Substitutions in a nanobody modelled against GrlR

The target was GrlR, a T3SS negative regulator from unclassified Candidatus Rokubacteria, possibly one domain of it: MGGNEVTLDALWTAEFQVRGGWTNGGVVVVENGRVFGGDRQYWYAGRLSLNQDGESISGHLKVVHYHGDRTAAFGDAGPVFSLEMQGTVLSPTAISGVLKRPGLGNLAFRLTKREEIS

The starting nanobody, numbered sequentially rather than by an antibody scheme, was: QVQLVESGGGLVQPGGSLRLSCVASGFTISYYIINWFRQAPGKEREFVAGVRWSGGKTYYADSVKGRFTVSRDDAKNTVYLQMNSLKPEDTGVYYCKRPLGGVFVYLWGQGTQVTVSS

Modelled complex:
């Protein structure tokens, strides 16, 4: 019974906190603990799970540059890198947290649920 | 002013029962996750049980499953923790908690002492 007892399954929009406010972080779909998505410049693939407290989330993302200039949100991470994700379910439609970058400062994110997928 | 206030703690013999209350003011619990944590002397706070927004799922730490029941009464703006078959290791200060909307920012109650001893 491990994993995702309470579904996070949905289409979500993402924003990252950068200098000056929140910027577009693209769109991700979460289904059965798997995460896929992207923005204008990067695609994302990974896993996300809800912890036993029904509130905390944790996950890992592979991030791959595929188009355009690299954004300041990811710094000097290169064209392919991994991020650890930790967050909190705030409401039925909102998650906030941080993406932990190895050797770099944390990047705050927020997700807003847009569509159910089941 | 938003506030959570716990009550119902006390001294009880092993095998006994207690019912804790977490009364909210300044906000409506029907929109938020409310989690119970406890802290024994010399230890860190640990998750005990929680309930999601109105109509939502309940969650329990392995150490309390089958003995504790969390419930909500939205009309009274209150979350309850029914603790049965209490053990000395259940001794501690019990707190209720909700997220506040920032990144890892939470509202905690002041706590209520539960002591299980013969």
């Amino acid at each position: 019974m491990g994993g995702n007892e309470v579904t996070l399954d949905a289409l979500w929009t993402a924003e990252f906190q950068v200098r000056g406010g929140w910027t577009n972080g693209g769109v991700v779909v979460v289904e059965n603990g798997r995460v896929f998505g992207g923005d204008r410049q990067y695609w994302y693939a990974g896993r996300l799970s809800l912890n036993q407290d029904g509130e905390s989330i944790s996950g890992h993302l592979k991030v791959v540059h595929y188009h355009g200039d690299r954004t300041a949100a990811f710094g000097d991470a290169g064209p392919v890198f991994s991020l650890e994700m930790q967050g909190t379910v705030l409401s039925p439609t909102a998650i906030s947290g941080v993406l932990k970058r190895p050797g770099l400062g944390n990047l705050a994110f927020r997700l807003t649920k847009r569509e159910e997928i089941s | 002013q938003v506030q959570l206030v716990e009550s119902g703690g006390g001294l009880v013999q092993p095998g006994g029962s207690l019912r804790l209350s977490c009364v909210a003011s300044g906000f409506t619990i029907s929109y938020y996750i409310i989690n119970w944590f406890r802290q024994a002397p010399g230890k860190e706070r640990e998750f005990v049980a929680g309930v999601r927004w109105s109509g939502g799922k309940t969650y329990y730490a392995d150490s309390v499953k089958g003995r504790f029941t969390v419930s909500r009464d939205d009309a009274k703006n209150t979350v309850y923790l029914q603790m049965n078959s209490l053990k000395p290791e259940d001794t501690g200060v019990y707190y209720c908690k909700r997220p506040l909307g920032g990144v890892f920012v939470y509202l905690w109650g002041q706590g209520t002492q539960v002591t299980v001893s013969s």

The site combined a target loop, Q52 to E55, with strand residues between Q86 and V98 and the nearby V6. The nanobody's CDR1, CDR2 and framework met the acidic loop, while most of its CDR3 contacts lay along the strands. Nothing was measured in a lab: every structure and outcome here was computed. Each mutant was made from, and compared with, the best design so far, called the parent sequence.

Mutant 1. With K97R and G102W in CDR3, the predicted hold on the target was far looser than the parent's. Binder K97 had formed a salt bridge with target E55, and G102 had grazed target L90 and S96. The mutant could not be placed reliably. Arginine kept the charge but may have fitted poorly, or tryptophan may have crowded the loop.

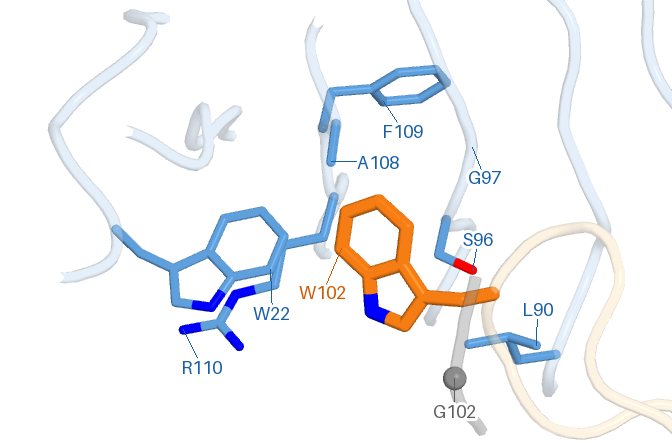
G102W overlaid on the parent's pose near target L90, S96 and R110, with the old side chain gray, the new one orange and target residues blue. Dashes in these pictures mark polar contacts in a single prediction; only those that persist from model to model count as bonds in the text.

Mutant 2. The binder bearing G101Y and Y106L in CDR3 was predicted to underperform the parent badly. Binder G101 had only brushed target L90, whereas Y106 had packed against and hydrogen-bonded to target T88. Leucine could not make that bond, a plausible cost, though the binding mode was too uncertain to check.

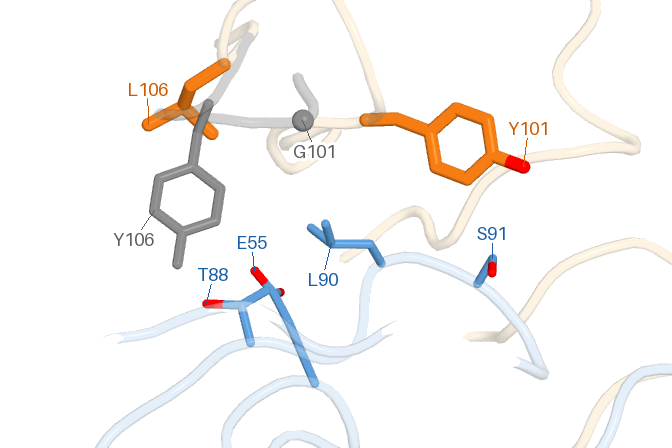
G101Y and Y106L with target E55, T88, L90 and S91.

Mutant 3. In silico, affinity with R52S in CDR2 and F104G in CDR3 declined steeply. Binder R52 had rested on target V6 and bonded to the target's G54 backbone, while F104 had covered target Q86, G87 and V98. No dependable complex emerged. Both substitutions shrank large side chains, probably sacrificing packing.

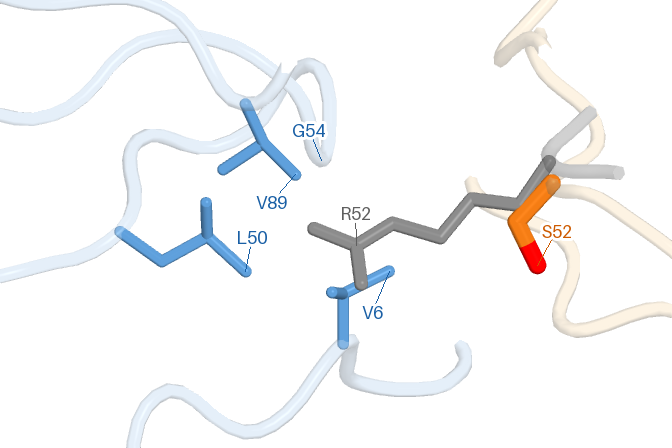
R52S with target V6, L50, G54 and V89.

Mutant 4. Predicted binding with G102N and Y106H worsened greatly, leaving the new contacts unresolved. Histidine's shorter reach may have broken binder Y106's bond to target T88. Alternatively, asparagine may have been awkward where the binder's flexible G102 had skirted target S96.

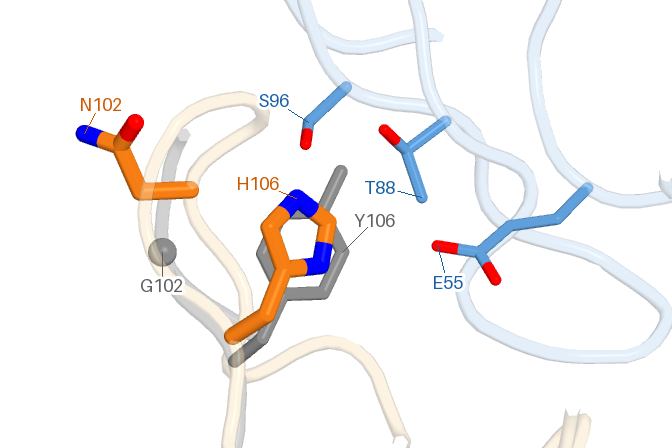
G102N and Y106H with target E55, T88 and S96.

Mutant 5. With Y31N in CDR1 and R52Y in CDR2, the modelled hold was firmer than the parent's. Binder N31 stayed peripheral, grazing target S91 as well as L90. Binder Y52 kept the bond to the target's G54 backbone and packed on G54 instead of V6. A flat ring may suit glycine, which leaves its backbone exposed, but neither substitution was tested alone. This mutant became the parent sequence.

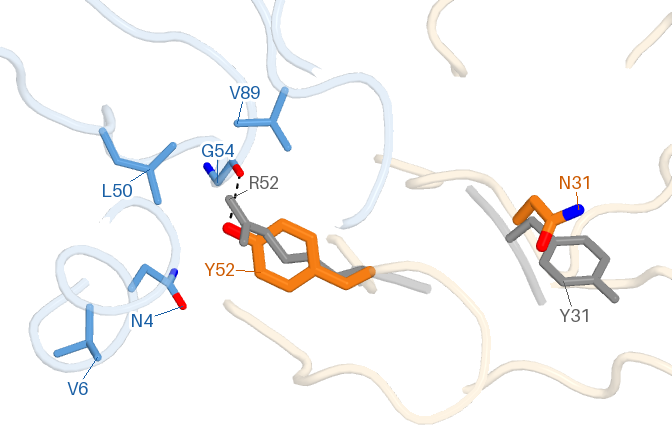
Y31N and R52Y, shown with target N4, V6, G54 and V89.

Mutant 6. The binder bearing I33R in CDR1 and V103T in CDR3 was predicted to fall far short of the parent. Binder I33 had packed against target E55, and V103 against target G97. No credible placement was found. Arginine might seem a natural partner for glutamate, but both substitutions put polar groups where nonpolar packing may have mattered.

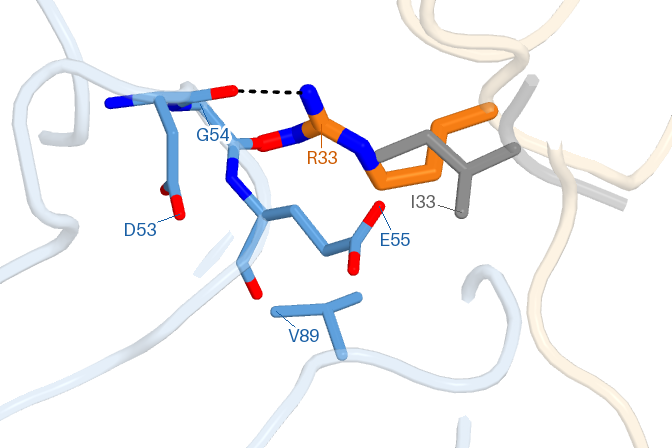
I33R with target D53, G54, E55 and V89.

Mutant 7. Computed affinity with N35K in CDR1 and K97N in CDR3 dropped sharply. Binder N35 had bonded to the target's D53 backbone, and K97 had paired with target E55. The swap preserved net charge yet gave no trustworthy structure, suggesting that the exact placement of these groups mattered.

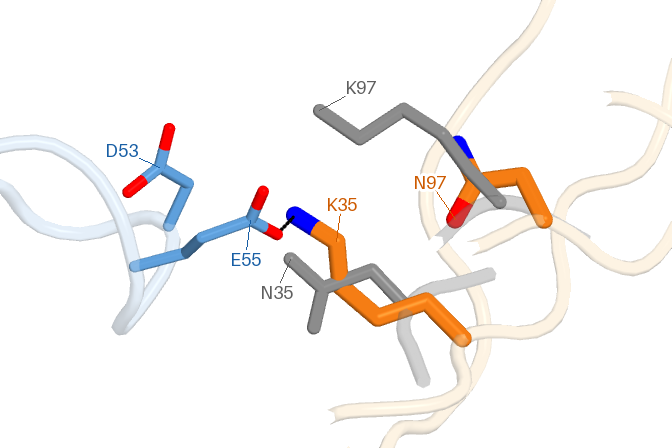
N35K and K97N with target D53 and E55.

Mutant 8. Binding with K97N and F104Q was predicted to be much worse, and the mutant's position was uncertain. Neutral asparagine could not retain the salt bridge to target E55, and glutamine lacked the ring that had covered target G87 and V98. Either loss could have been responsible.

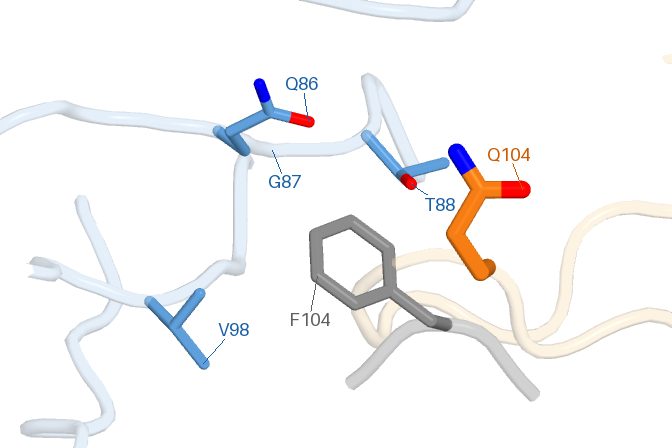
F104Q overlaid on the parent's pose near target Q86, G87, T88 and V98.

Mutant 9. With Y52R and Y106H, the expected hold was far looser, with no reliable view of the interface. The binder lost Y52's ring against target G54 and Y106's hydroxyl near target T88. Because arginine at 52 had been compatible with the starting complex, suspicion fell more on Y106H, also present in mutant 4.

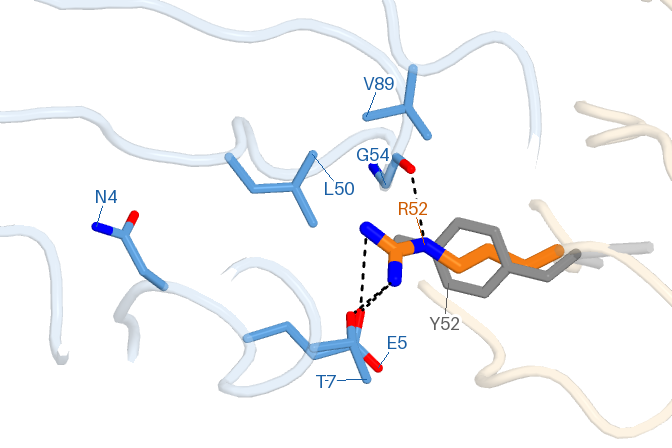
Y52R with target N4, L50, G54 and V89.

Mutant 10. The binder bearing Y59K in CDR2 and F104I in CDR3 was predicted to perform far below the parent. Binder Y59 had packed on target D53 and G54 and bonded to the D53 backbone. The new arrangement could not be established. Lysine may have fitted that loop poorly despite its charge, and branched isoleucine may not have lain over target G87 as phenylalanine had.

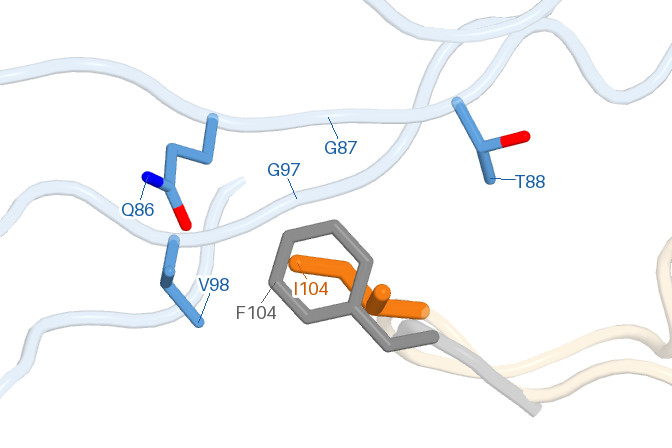
F104I with target Q86, G87, T88 and V98.

Mutant 11. In silico, affinity with Y52D and K97F fell a long way, and no convincing complex formed. The binder gave up its ring on target G54 and its salt bridge to target E55. Adding a negative charge while removing a positive one probably clashed with this acidic loop.

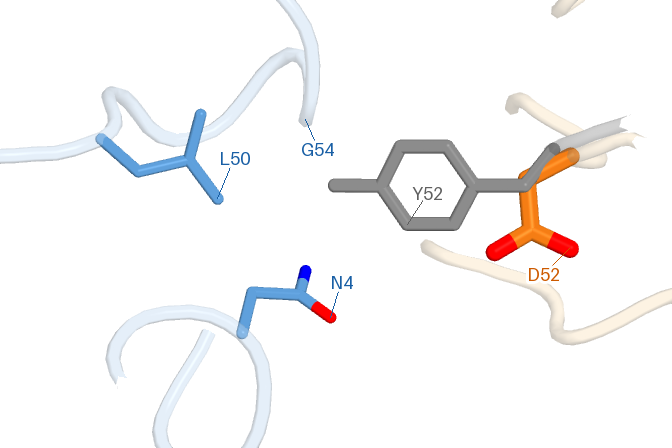
Y52D overlaid on the parent's pose near target N4, L50 and G54.

Mutant 12. Predicted binding with I33V and Y59W worsened markedly. Valine shortened the binder side chain resting on target E55, and tryptophan enlarged the one against target D53 and G54. A gap or crowding was conceivable, but without a dependable structure these conservative substitutions offered no clear explanation.

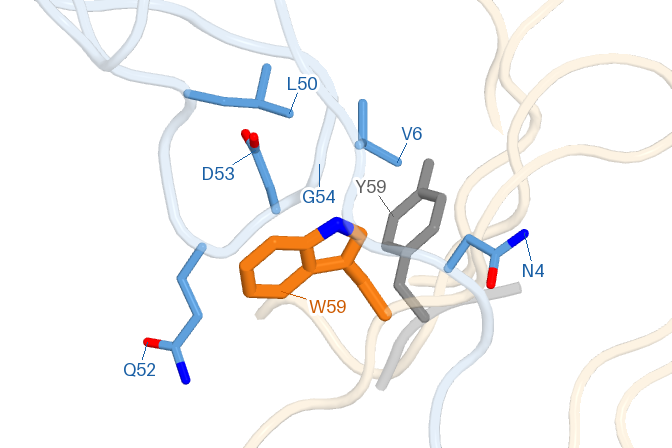
Y59W with target V6, Q52, D53 and G54.

Mutant 13. With F104M and Y106E, the computed hold was much looser and the contacts indeterminate. Both binder rings on the strands were gone. Flexible methionine may have covered target G87 and V98 poorly, while glutamate replaced the packing on target T88 with a charge that target E55 could repel.

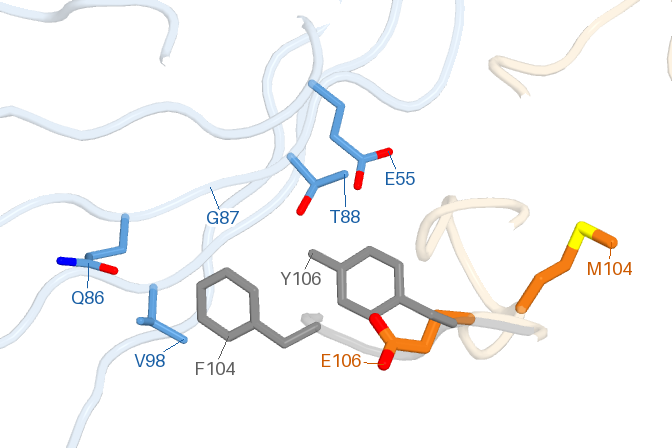
F104M and Y106E overlaid on the parent's pose near target E55, G87, T88 and V98.

Mutant 14. The binder bearing K57S in CDR2 and G101D in CDR3 was predicted to outperform the parent. Binder K57 had brushed target G3 and N4, whereas S57 lightly touched target N4, E5 and V6. Binder D101 made no steady contact, where glycine had grazed target L90 and S96. These faint contacts did not explain the gain. Both substitutions passed into the new parent sequence.

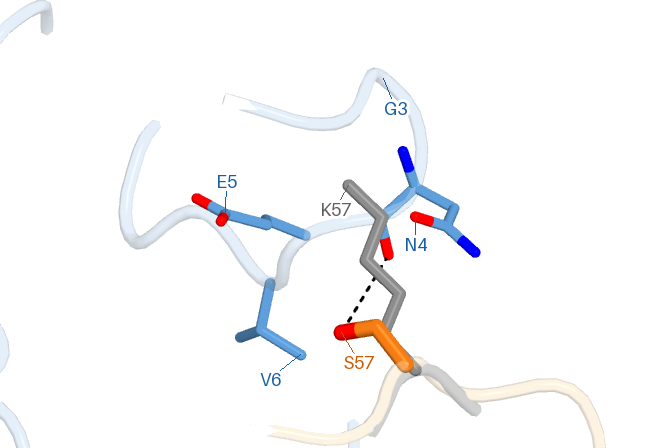
K57S with target G3, N4, E5 and V6.

Mutant 15. Computed affinity with Y52H and Y59N, both in CDR2, improved over the parent's. Binder H52 preserved the packing on target V6 and G54 and the bond to the G54 backbone. Binder N59 packed on target D53 but no longer on G54. Meanwhile, the binder's Y60 backbone and D62, in the framework, regained their starting hydrogen bonds to target Q52. The smaller pair may have let the framework settle closer. This mutant became the parent sequence.

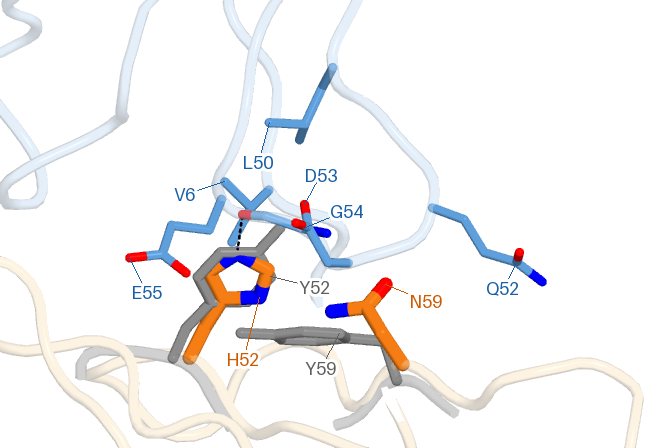
Y52H and Y59N with target V6, Q52, D53 and G54.

Mutant 16. Binding with N59T and G102K was predicted to deteriorate severely, and the mutant had no settled placement. Binder N59 had packed on target D53, and the backbone of binder G102 now bonded to target S96 in the parent. As with tryptophan and asparagine at 102, a side chain may have disturbed a conformation that favored glycine, though threonine could also have contributed.

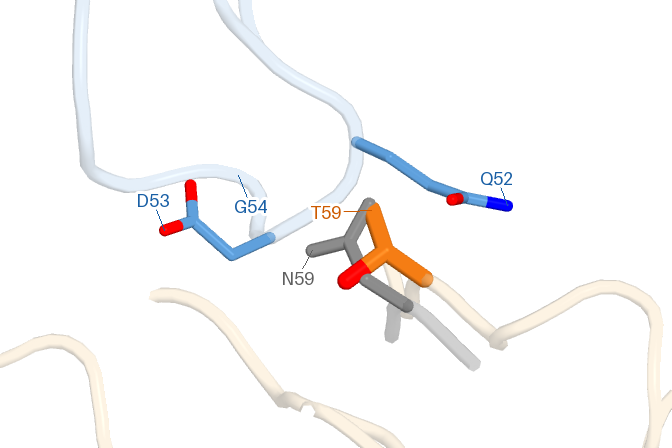
N59T with target Q52, D53 and G54.

Mutant 17. With D101Y and F104V, the modelled hold was far looser and the geometry doubtful. Binder D101 had only skimmed target L90, so the likelier cost was shrinking F104 over target Q86, G87 and V98. Tyrosine at 101 was not cleared, however, having also featured in mutant 2.

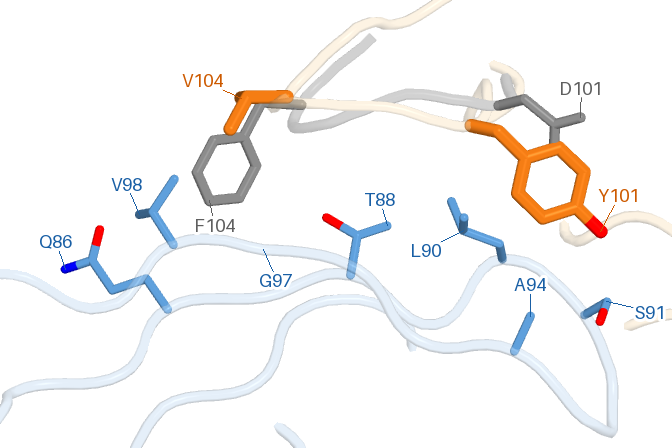
D101Y and F104V with target Q86, T88, L90 and V98.

Mutant 18. The binder bearing N35D and F104W was predicted to trail the parent by a wide margin. Binder N35 had bonded to target E55 and the D53 backbone, and aspartate replaced its hydrogen-bond donor with a probably repulsive charge. Tryptophan may also have been too large over target G87, although no reliable model showed this.

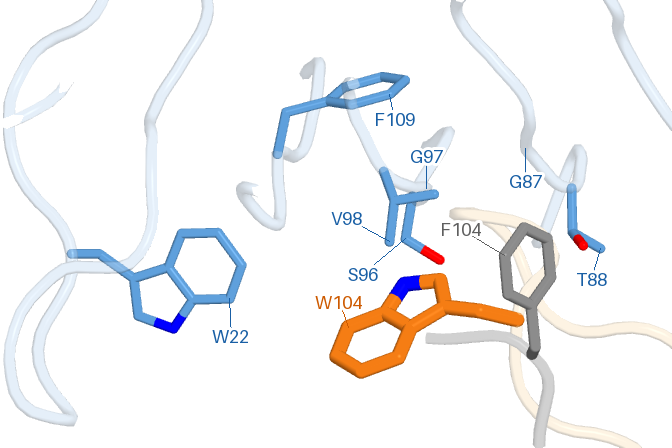
F104W overlaid on the parent's pose near target W22, G87, G97 and V98.

Mutant 19. In silico, affinity with S57L and F104Y declined heavily, leaving the interface undefined. In the parent, binder S57 had by now formed hydrogen bonds with the backbone of target N4 and V6, which bulky leucine may have disrupted. Tyrosine's added hydroxyl may equally have been unwelcome against target Q86, G87 and V98.

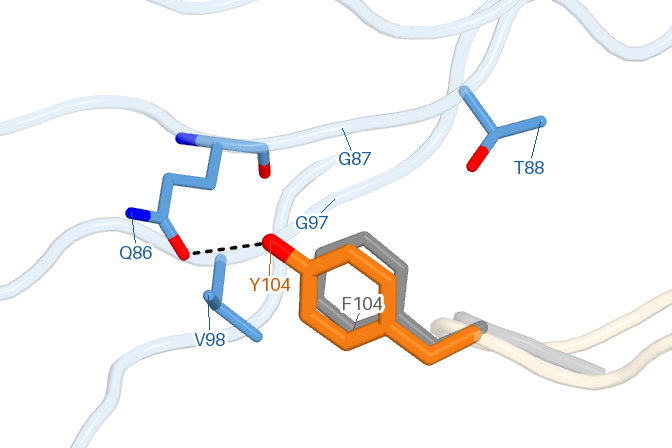
F104Y with target Q86, G87, T88 and V98.

The best design was mutant 15, carrying Y31N, R52H, K57S, Y59N and G101D relative to the start. It was predicted to bind far better than the starting nanobody, though its modelled interface earned only moderate confidence.

Its sequence was: QVQLVESGGGLVQPGGSLRLSCVASGFTISNYIINWFRQAPGKEREFVAGVHWSGGSTNYADSVKGRFTVSRDDAKNTVYLQMNSLKPEDTGVYYCKRPLDGVFVYLWGQGTQVTVSS

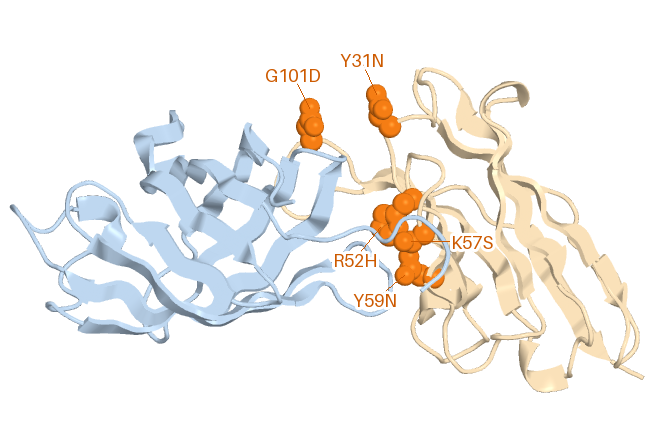
The final complex, with the target pale blue, the binder pale orange and side chains that differ from the start as orange spheres.

At the target's acidic loop, the predictions favored binder K97 as a positive partner for E55, N35 as a neutral hydrogen-bond donor, and nonpolar I33 for packing. They favored a ring that could also hydrogen-bond, histidine or tyrosine, at binder position 52 against target G54. Small polar S57 and N59 suited the binder's CDR2, while its framework F47, Y60 and D62 engaged target D53 and Q52.

Along the strands, the predictions favored binder F104 over target Q86, G87 and V98, Y106 for packing and bonding at target T88, and glycine at 102 beside target S96. Binder W53, P99 and V103 added nonpolar packing. Every mutant that altered binder position 33, 35, 97, 102, 103, 104 or 106 fared far worse in the models, although substitutions always came in pairs, so individual blame remained an inference. On that evidence, a design should leave those positions intact, avoid negative charge facing target D53 and E55, and seek gains in CDR2 and at the interface's rim.